Nanobody replacements against an Rrf2 family transcriptional regulator

Target, an Rrf2 family transcriptional regulator from Verrucomicrobiota: MRISQKLDYASRAMVHLARKHDGQSVVRADDIAESEAIPSSFLAQILHELKRTGLVTSRRGKTGGWKLASAPAETTLLSVVEALEPESLGQHFDTSGDSGAAVSKTWEEVRQISREILEKHTLESMATSAEPMFYI

Starting nanobody (VHH): EVQLVESGGGLVQTGDSLRLSCAASGSSGGFNGYAWFRQAPGKQRELVARVFGNGGTYYADFAKVRFTISRDTAKQTVYLQMSSLRPEDTAVYYCAVTGDDGRYWGQGTQVTVSS

Predicted complex (target, then binder):
């Protein structure tokens, strides 16, 4: 499994949007970039790609910005990976050679375990586990 | 104005198959993704499956084996093929689509699975 920089940045942006999610409000791209330490040009490309997948929506204009298309609890990190870079979960290899079938079975097991882990993490769970809350 | 027309719901028996359809219209730029959600009486709405703008799919755990989402981009229609239905699949099934400016919901179609 290989996690690209784009996928890492996209995941940060999605968790950020989940933290701010109230169903109505949008978040400015500049605010996401600053808060999540994402280069602005990469974030712009990432947000447009996420919009093409249907994971985010946008509002135009000076008061515009970005928001999740669905509630944070309805979107898992697996969903983000499948939308942007499904190949990052690992390649399928052919079963050629005397050992190919046995080795391929092991790789598929690793892929399946990786998918199970990613599916357990909703955007909501990652957004609520970021920093402890302190009462004043 | 975006319009969603859901069809294919009904009363079936345990073990039956059912195919839901949702036709979307009214967006000049098309739609970036489709999803099916369901809501059983007294429960929160839950995701069943998504198909992303690039054609990739995602399924909730309970749906992975028994359900298949697909789309016809020429007709702007999304389908949910449901197999081996169980009484716990009884719910109102909602189509959702994502356009450039927001997400839109269908009115829902009832699926009832009797034992």
């Amino acid at each position: 499994m290989r996690i690209s920089q784009k996928l890492d940045y996209a995941s940060r942006a999605m968790v950020h949007l989940a933290r701010k999610h109230d169903g109505q409000s949008v978040v400015r791209a500049d605010d996401i970039a600053e808060s999540e330490a994402i280069p602005s040009s990469f974030l712009a490309q990432i947000l447009h790609e996420l919009k093409r997948t249907g994971l985010v929506t946008s509002r135009r204009g000076k008061t515009g910005g970005w928001k999740l298309a669905s509630a944070p609890a309805e979107t898992t990190l697996l969903s983000v990976v499948e939308a942007l870079e499904p190949e990052s979960l690992g390649q399928h290899f052919d079963t050629s050679g005397d050992s190919g079938a046995a080795v391929s079975k092991t790789w598929e097991e690793v892929r399946q375990i990786s998918r199970e882990i990613l599916e357990k993490h909703t955007l909501e769970s990652m957004a609520t586990s970021a920093e402890p809350m302190f009462y004043i | 104005e975006v319009q969603l027309v859901e069809s294919g719901g009904g009363l079936v028996q345990t073990g039956d198959s059912l195919r839901l359809s949702c036709a979307a219209s009214g967006s000049s730029g098309g739609f970036n993704g489709y999803a099916w959600f369901r809501q059983a009486p007294g429960k929160q709405r839950e995701l069943v499956a998504r198909v992303f703008g690039n054609g990739g799919t995602y399924y909730a755990d309970f749906a992975k084996v028994r359900f298949t989402i697909s789309r016809d981009t020429a007709k702007q229609t999304v389908y949910l093929q449901m197999s081996s239905l169980r009484p716990e699949d009884t719910a109102v099934y909602y189509c959702a689509v994502t356009g450039d400016d927001g997400r839109y919901w269908g009115q829902g179609t009832q699926v009832t699975v009797s034992s």

The target site comprised helical residues (K51 to T53, E74, L78, S79, E82, A83, E119), loop residues (G54, L55, A69 to A71, T75, T76) and strand residues (T57, S58, K67). At the start, the binder's CDR1 lay against target K51 and R52, CDR2 covered T53, L55 and the helix around S79, and CDR3 reached K51, G54, A69 and S70. Numbering ran sequentially along each chain, without an antibody scheme.

All structures and outcomes were computed predictions, and none was measured. Each replacement was made in, and compared with, the best design so far, called the parent.

Trial 1. R50K replaced a CDR2 arginine that grazed target G54, L55, S70, E74, T75 and S79. The variant's predicted affinity was higher than the parent's. K50 formed a hydrogen bond to target S79, while binder N32 eased away from target K51 and R52. Lysine's compact charged tip may have fitted this polar spot better than a broad guanidinium group. R50K was carried forward.

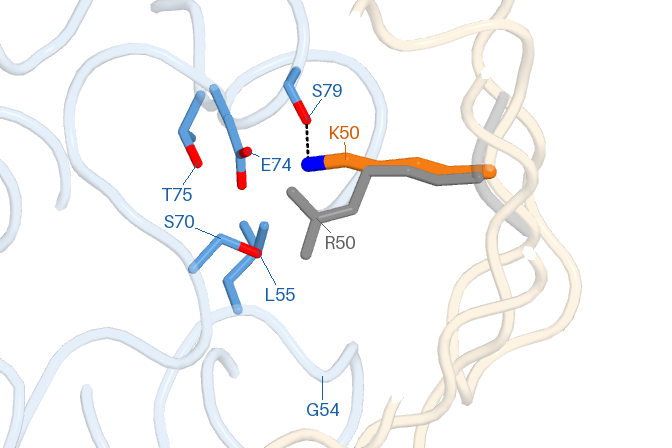
R50K near target G54, L55, S70, E74, T75 and S79, with the old side chain gray, the new one orange and target residues blue. Only one of the repeated predictions is pictured each time, with dashes for its possible hydrogen bonds; a bond that most other predictions lack is treated as absent in the text.

Trial 2. F52L changed the CDR2 phenylalanine that rested on target T53, L55, E82 and A83. Much weaker binding was computed, and the variant could not be placed reliably. Leucine kept the hydrophobic character but probably could not cover the same surface as a flat ring. F52 stayed.

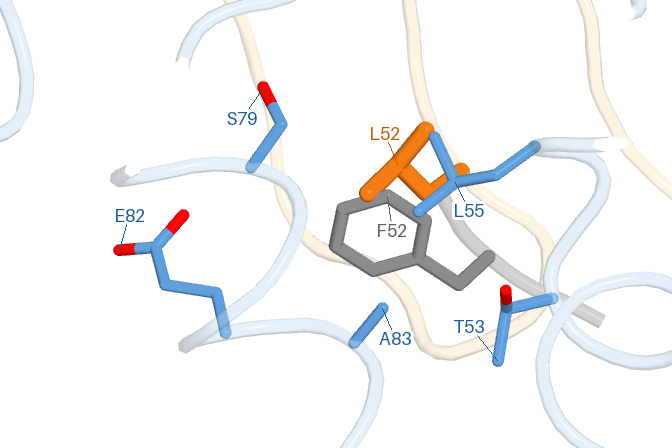
F52L beside target T53, L55, S79, E82 and A83.

Trial 3. F52N put a short amide in place of the same ring, against target T53, L55, E82 and A83. Predicted binding worsened sharply, with no dependable arrangement of the complex. Asparagine was probably too small and polar for this patch, and it was dropped.

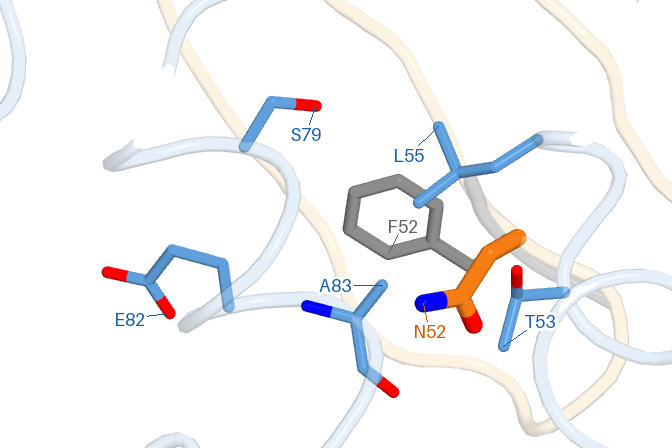
F52N laid onto the parent's pose, with target T53, L55, S79, E82 and A83.

Trial 4. F52Q offered a longer amide to the target residues under that ring. The modelled outcome against the parent was a large loss. The binding geometry was again uncertain, suggesting that extra reach did not make up for the missing nonpolar face. The parent stood.

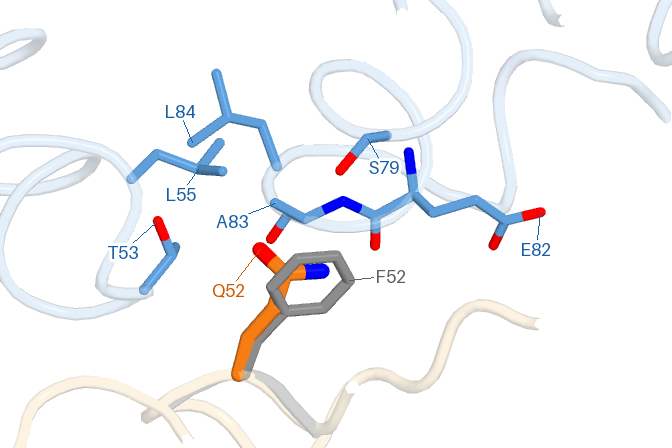
F52Q laid onto the parent's pose, with target T53, L55, S79, E82, A83 and L84.

Trial 5. N32D added a negative charge in CDR1, where the asparagine lightly touched target K51, R52, T53 and G54. Predicted affinity declined steeply. No trustworthy structure emerged to show why, but the nearby basic residues were evidently not enough to make an acid favorable. N32 stayed.

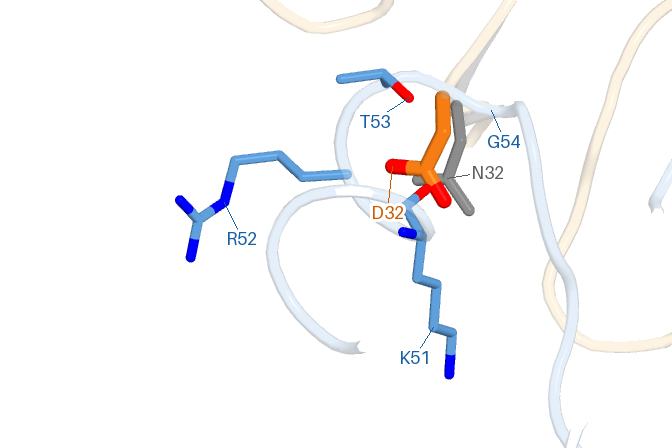
N32D beside target K51, R52, T53 and G54.

Trial 6. D100F exchanged a CDR3 aspartate, at the edge of contact with target K51, T57 and S58, for an aromatic residue. Expected affinity was far lower than the parent's, and the docking was unresolved. Added bulk or the loss of charge near target K51 could have been responsible. The replacement was dropped.

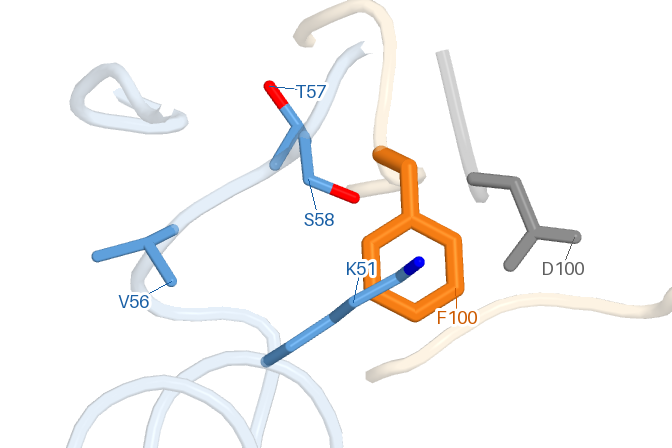
D100F laid onto the parent's pose, with target K51, V56, T57 and S58.

Trial 7. D100N neutralized the same aspartate near target K51, T57 and S58 while keeping its size. Computed binding was much weaker, with no reliable placement. Because the shape hardly changed, this pointed to the carboxylate itself, perhaps acting through charge attraction or loop conformation. D100 stayed.

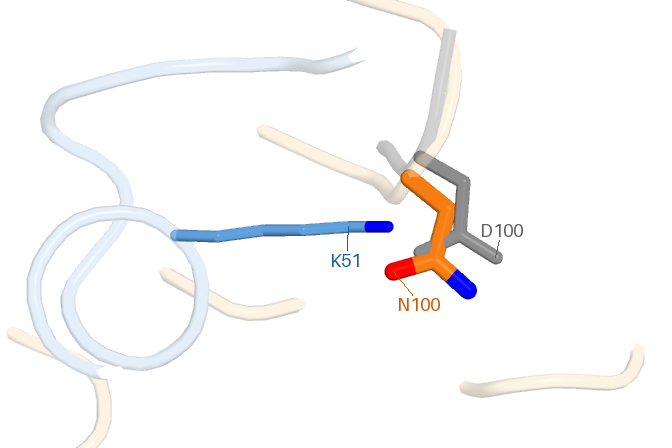
D100N beside target K51.

Trial 8. Y58F removed the hydroxyl from a CDR2 tyrosine that hydrogen-bonded to target T76 and E119 and lay against L78, S79 and E82. Predicted binding worsened greatly, and the complex became uncertain. With the ring preserved, the hydroxyl's hydrogen bonds were the likely missing piece. Y58 stayed.

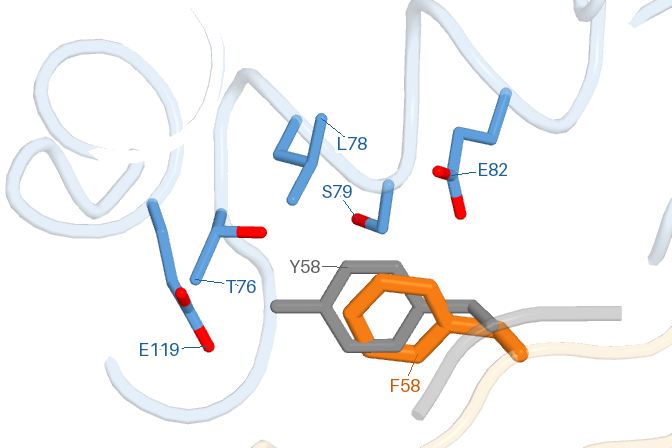
Y58F among target T76, L78, S79, E82 and E119.

Trial 9. N32S shortened the CDR1 residue that skimmed target K51 through G54, keeping it neutral and polar. Relative to the parent, the predicted outcome was a heavy loss, without a credible bound structure. Together with N32D, this suggested a need for the asparagine amide despite its light contacts. The parent stood.

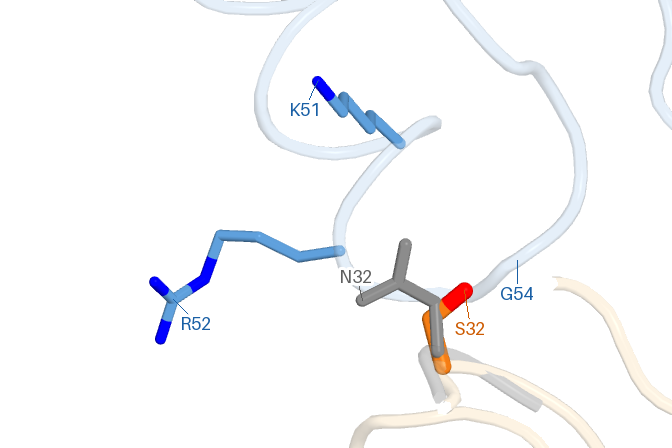
N32S beside target K51, R52 and G54.

Trial 10. D100S placed a small hydroxyl side chain where the CDR3 aspartate brushed target K51, T57 and S58. Modelled affinity declined sharply, and the binder's position was unsettled. Aromatic, amide and hydroxyl replacements had all removed the carboxylate, the simplest explanation for their shared result. D100 stayed.

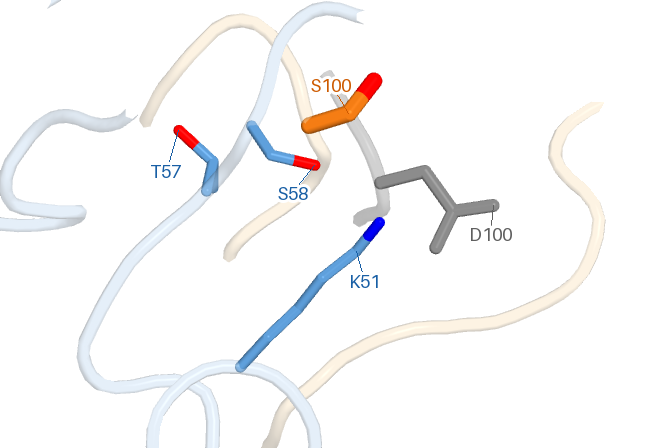
D100S laid onto the parent's pose, with target K51, T57 and S58.

Trial 11. G102A added a methyl group to a CDR3 glycine that only just reached target T57. Predicted affinity was higher than the parent's. A102 touched that threonine just as lightly, while binder N32 settled back against target K51. Local contacts did not explain the gain, though alanine may have stiffened the loop. G102A joined R50K in the parent.

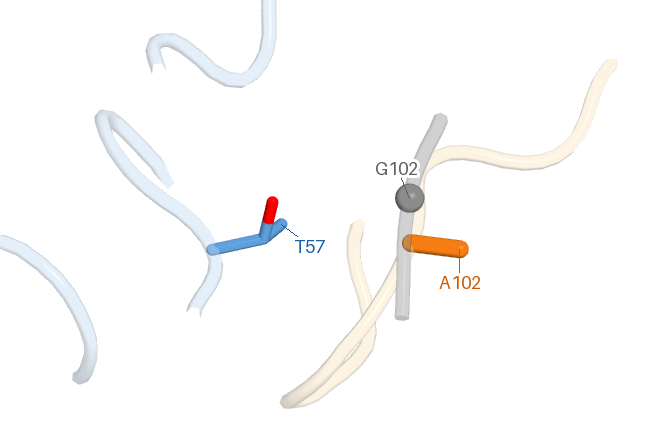
G102A beside target T57.

Trial 12. T98V swapped a hydroxyl for a methyl on a CDR3 residue resting against target G54. Tighter binding was computed. V98 contacted both G54 and A69 of the target, a small nonpolar surface that probably suited valine better. Binder N32 gained a main-chain hydrogen bond with target G54, binder D100 a salt bridge with target K51, and binder D101 a backbone hydrogen bond to target T57. The salt bridge from binder R45 to target E74 disappeared, as did the bond from binder K50 to target S79. T98V was carried forward.

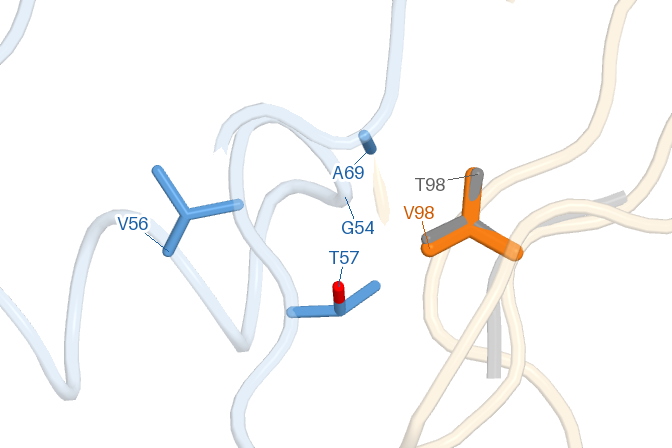
T98V among target G54, V56, T57 and A69.

Trial 13. F52L was made in the updated parent, where the ring lay on target T53, E82 and A83. Predicted binding worsened. L52 kept target E82 and A83 but lost T53. Binder Y58 traded target T76 and S79 for packing against E119, and binder D100 lost its salt bridge. New hydrogen bonds from binder N32 and N54 to the target backbone at K51 and E82, respectively, apparently did not compensate. F52 stayed.

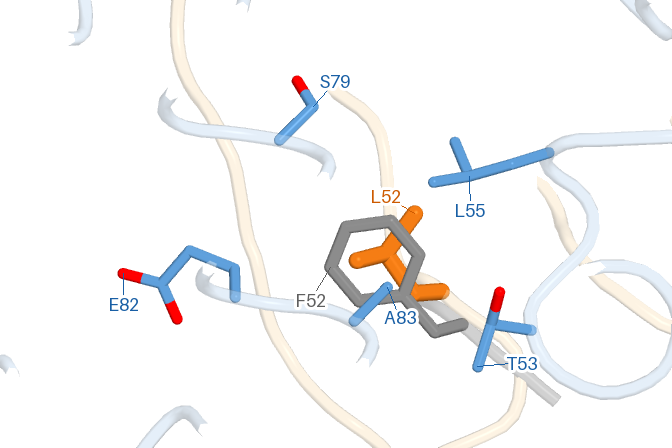
F52L with target T53, L55, S79, E82 and A83.

Trial 14. G33A enlarged a CDR1 glycine in marginal contact with target T53. Against the parent, the computed outcome was a wash. A33 grazed target T53 and G54, binder N32 switched its hydrogen bond from the backbone of target G54 to that of K51, and binder D100 lost its salt bridge. The methyl seemed tolerated without adding anything, and it was not kept.

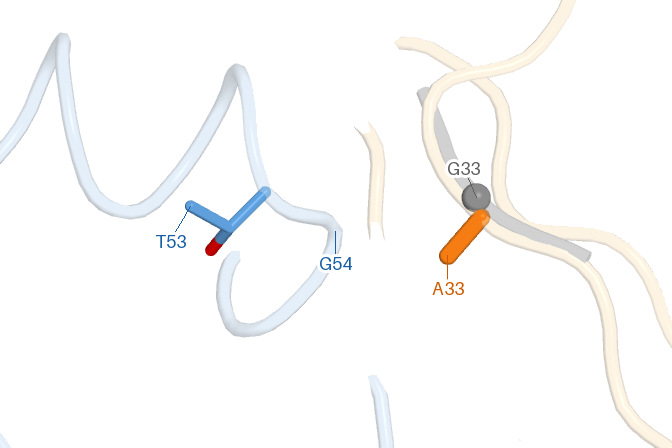
G33A beside target T53 and G54.

Trial 15. V98G removed the CDR3 side chain seated on target G54 and A69. Predicted affinity declined greatly, and no convincing complex was obtained. Glycine probably left a gap and loosened the loop, consistent with a packing role for valine. V98 stayed.

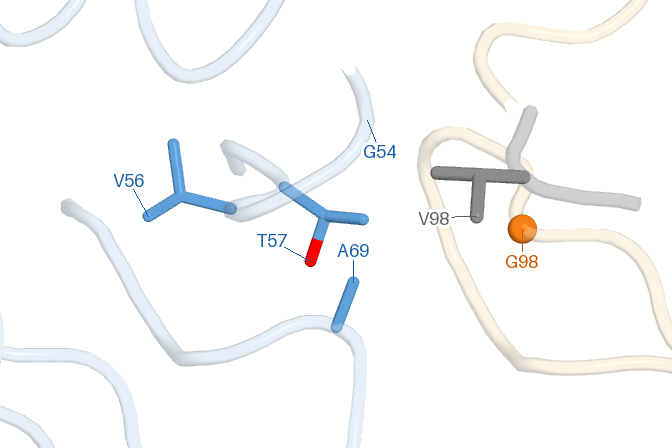
V98G among target G54, V56, T57 and A69.

Trial 16. D101N neutralized a CDR3 aspartate whose backbone hydrogen-bonded to target T57. Expected affinity was much lower than the parent's. N101 lost that bond and only brushed target T57, S58 and K67. The bond from binder N32 to target G54 also went, although G33A had shed it without a net cost. The carboxylate may have helped position the loop against the target strand. D101 stayed.

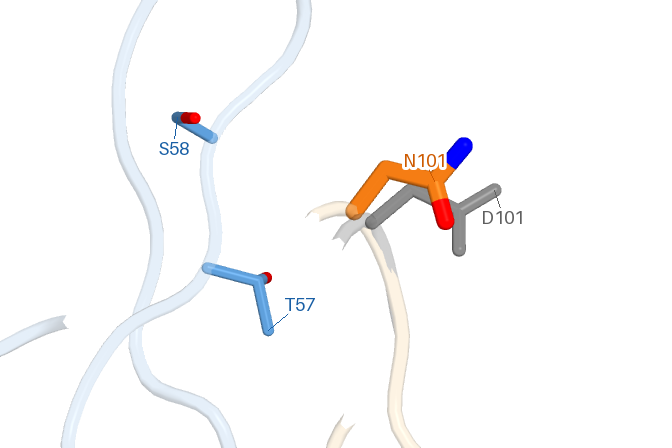
D101N beside target T57 and S58.

Trial 17. G99D introduced another acid into CDR3, at a glycine in faint contact with target T57. Computed binding was tighter. D99 remained at the fringe of that threonine, binder N32 moved its hydrogen bond from the backbone of target G54 to that of K51, and binder D100 lost its salt bridge. G33A had produced the same shifts without a gain, so they did not explain this one. Reduced flexibility or a more acidic loop may have helped. G99D was carried forward.

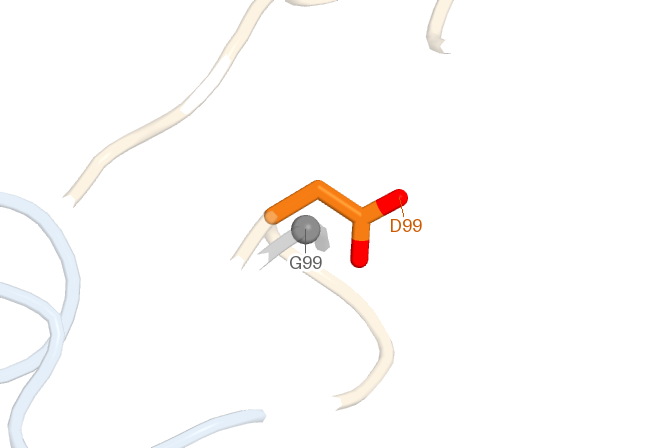
G99D, with no target residue close enough to be drawn.

Trial 18. F52L was tested with the parent's ring now spanning target T53, L55, S79, E82 and A83. Modelled binding worsened. L52 retained only target E82 and A83. Binder Y58 again left target T76 and S79 for E119, and binder N54 bonded to the backbone of target E82. Leucine seemed too small to bridge the patch, and F52 stayed.

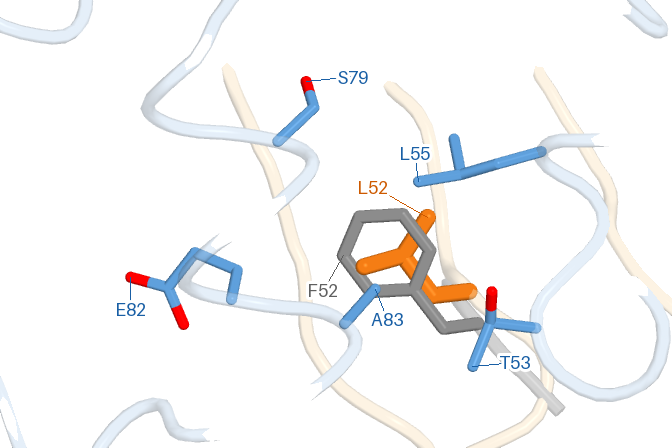
F52L near target T53, L55, S79, E82 and A83.

The best design carried R50K, T98V, G99D and G102A, and was predicted to bind far better than the start, through a confidently modelled interface.

Final sequence: EVQLVESGGGLVQTGDSLRLSCAASGSSGGFNGYAWFRQAPGKQRELVAKVFGNGGTYYADFAKVRFTISRDTAKQTVYLQMSSLRPEDTAVYYCAVVDDDARYWGQGTQVTVSS

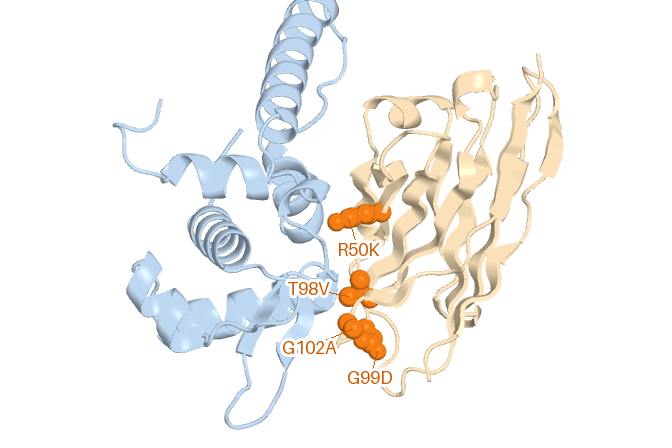
The final complex, with the target pale blue, the binder pale orange and side chains that differ from the start as orange spheres.

In CDR2, the predictions favored aromatic anchors: binder F52 spanning target T53, L55, S79, E82 and A83, and binder Y58 with its hydroxyl bonded to target T76. Lysine was preferred to arginine at binder position 50, although its hydrogen bond did not persist. In CDR1, they favored the amide of N32 against the backbone of target K51.

In CDR3, they favored a nonpolar valine at 98 over target G54 and A69, aspartates at 99 to 101 beside the target's T57 and S58 strand, and alanine at 102. The changes to avoid in the binder were a smaller or polar residue at 52, loss of the hydroxyl at 58, aspartate or serine at 32, glycine at 98, and removal of the carboxylate at 100 or 101. Light contact with the target was a poor guide to which positions were free to change.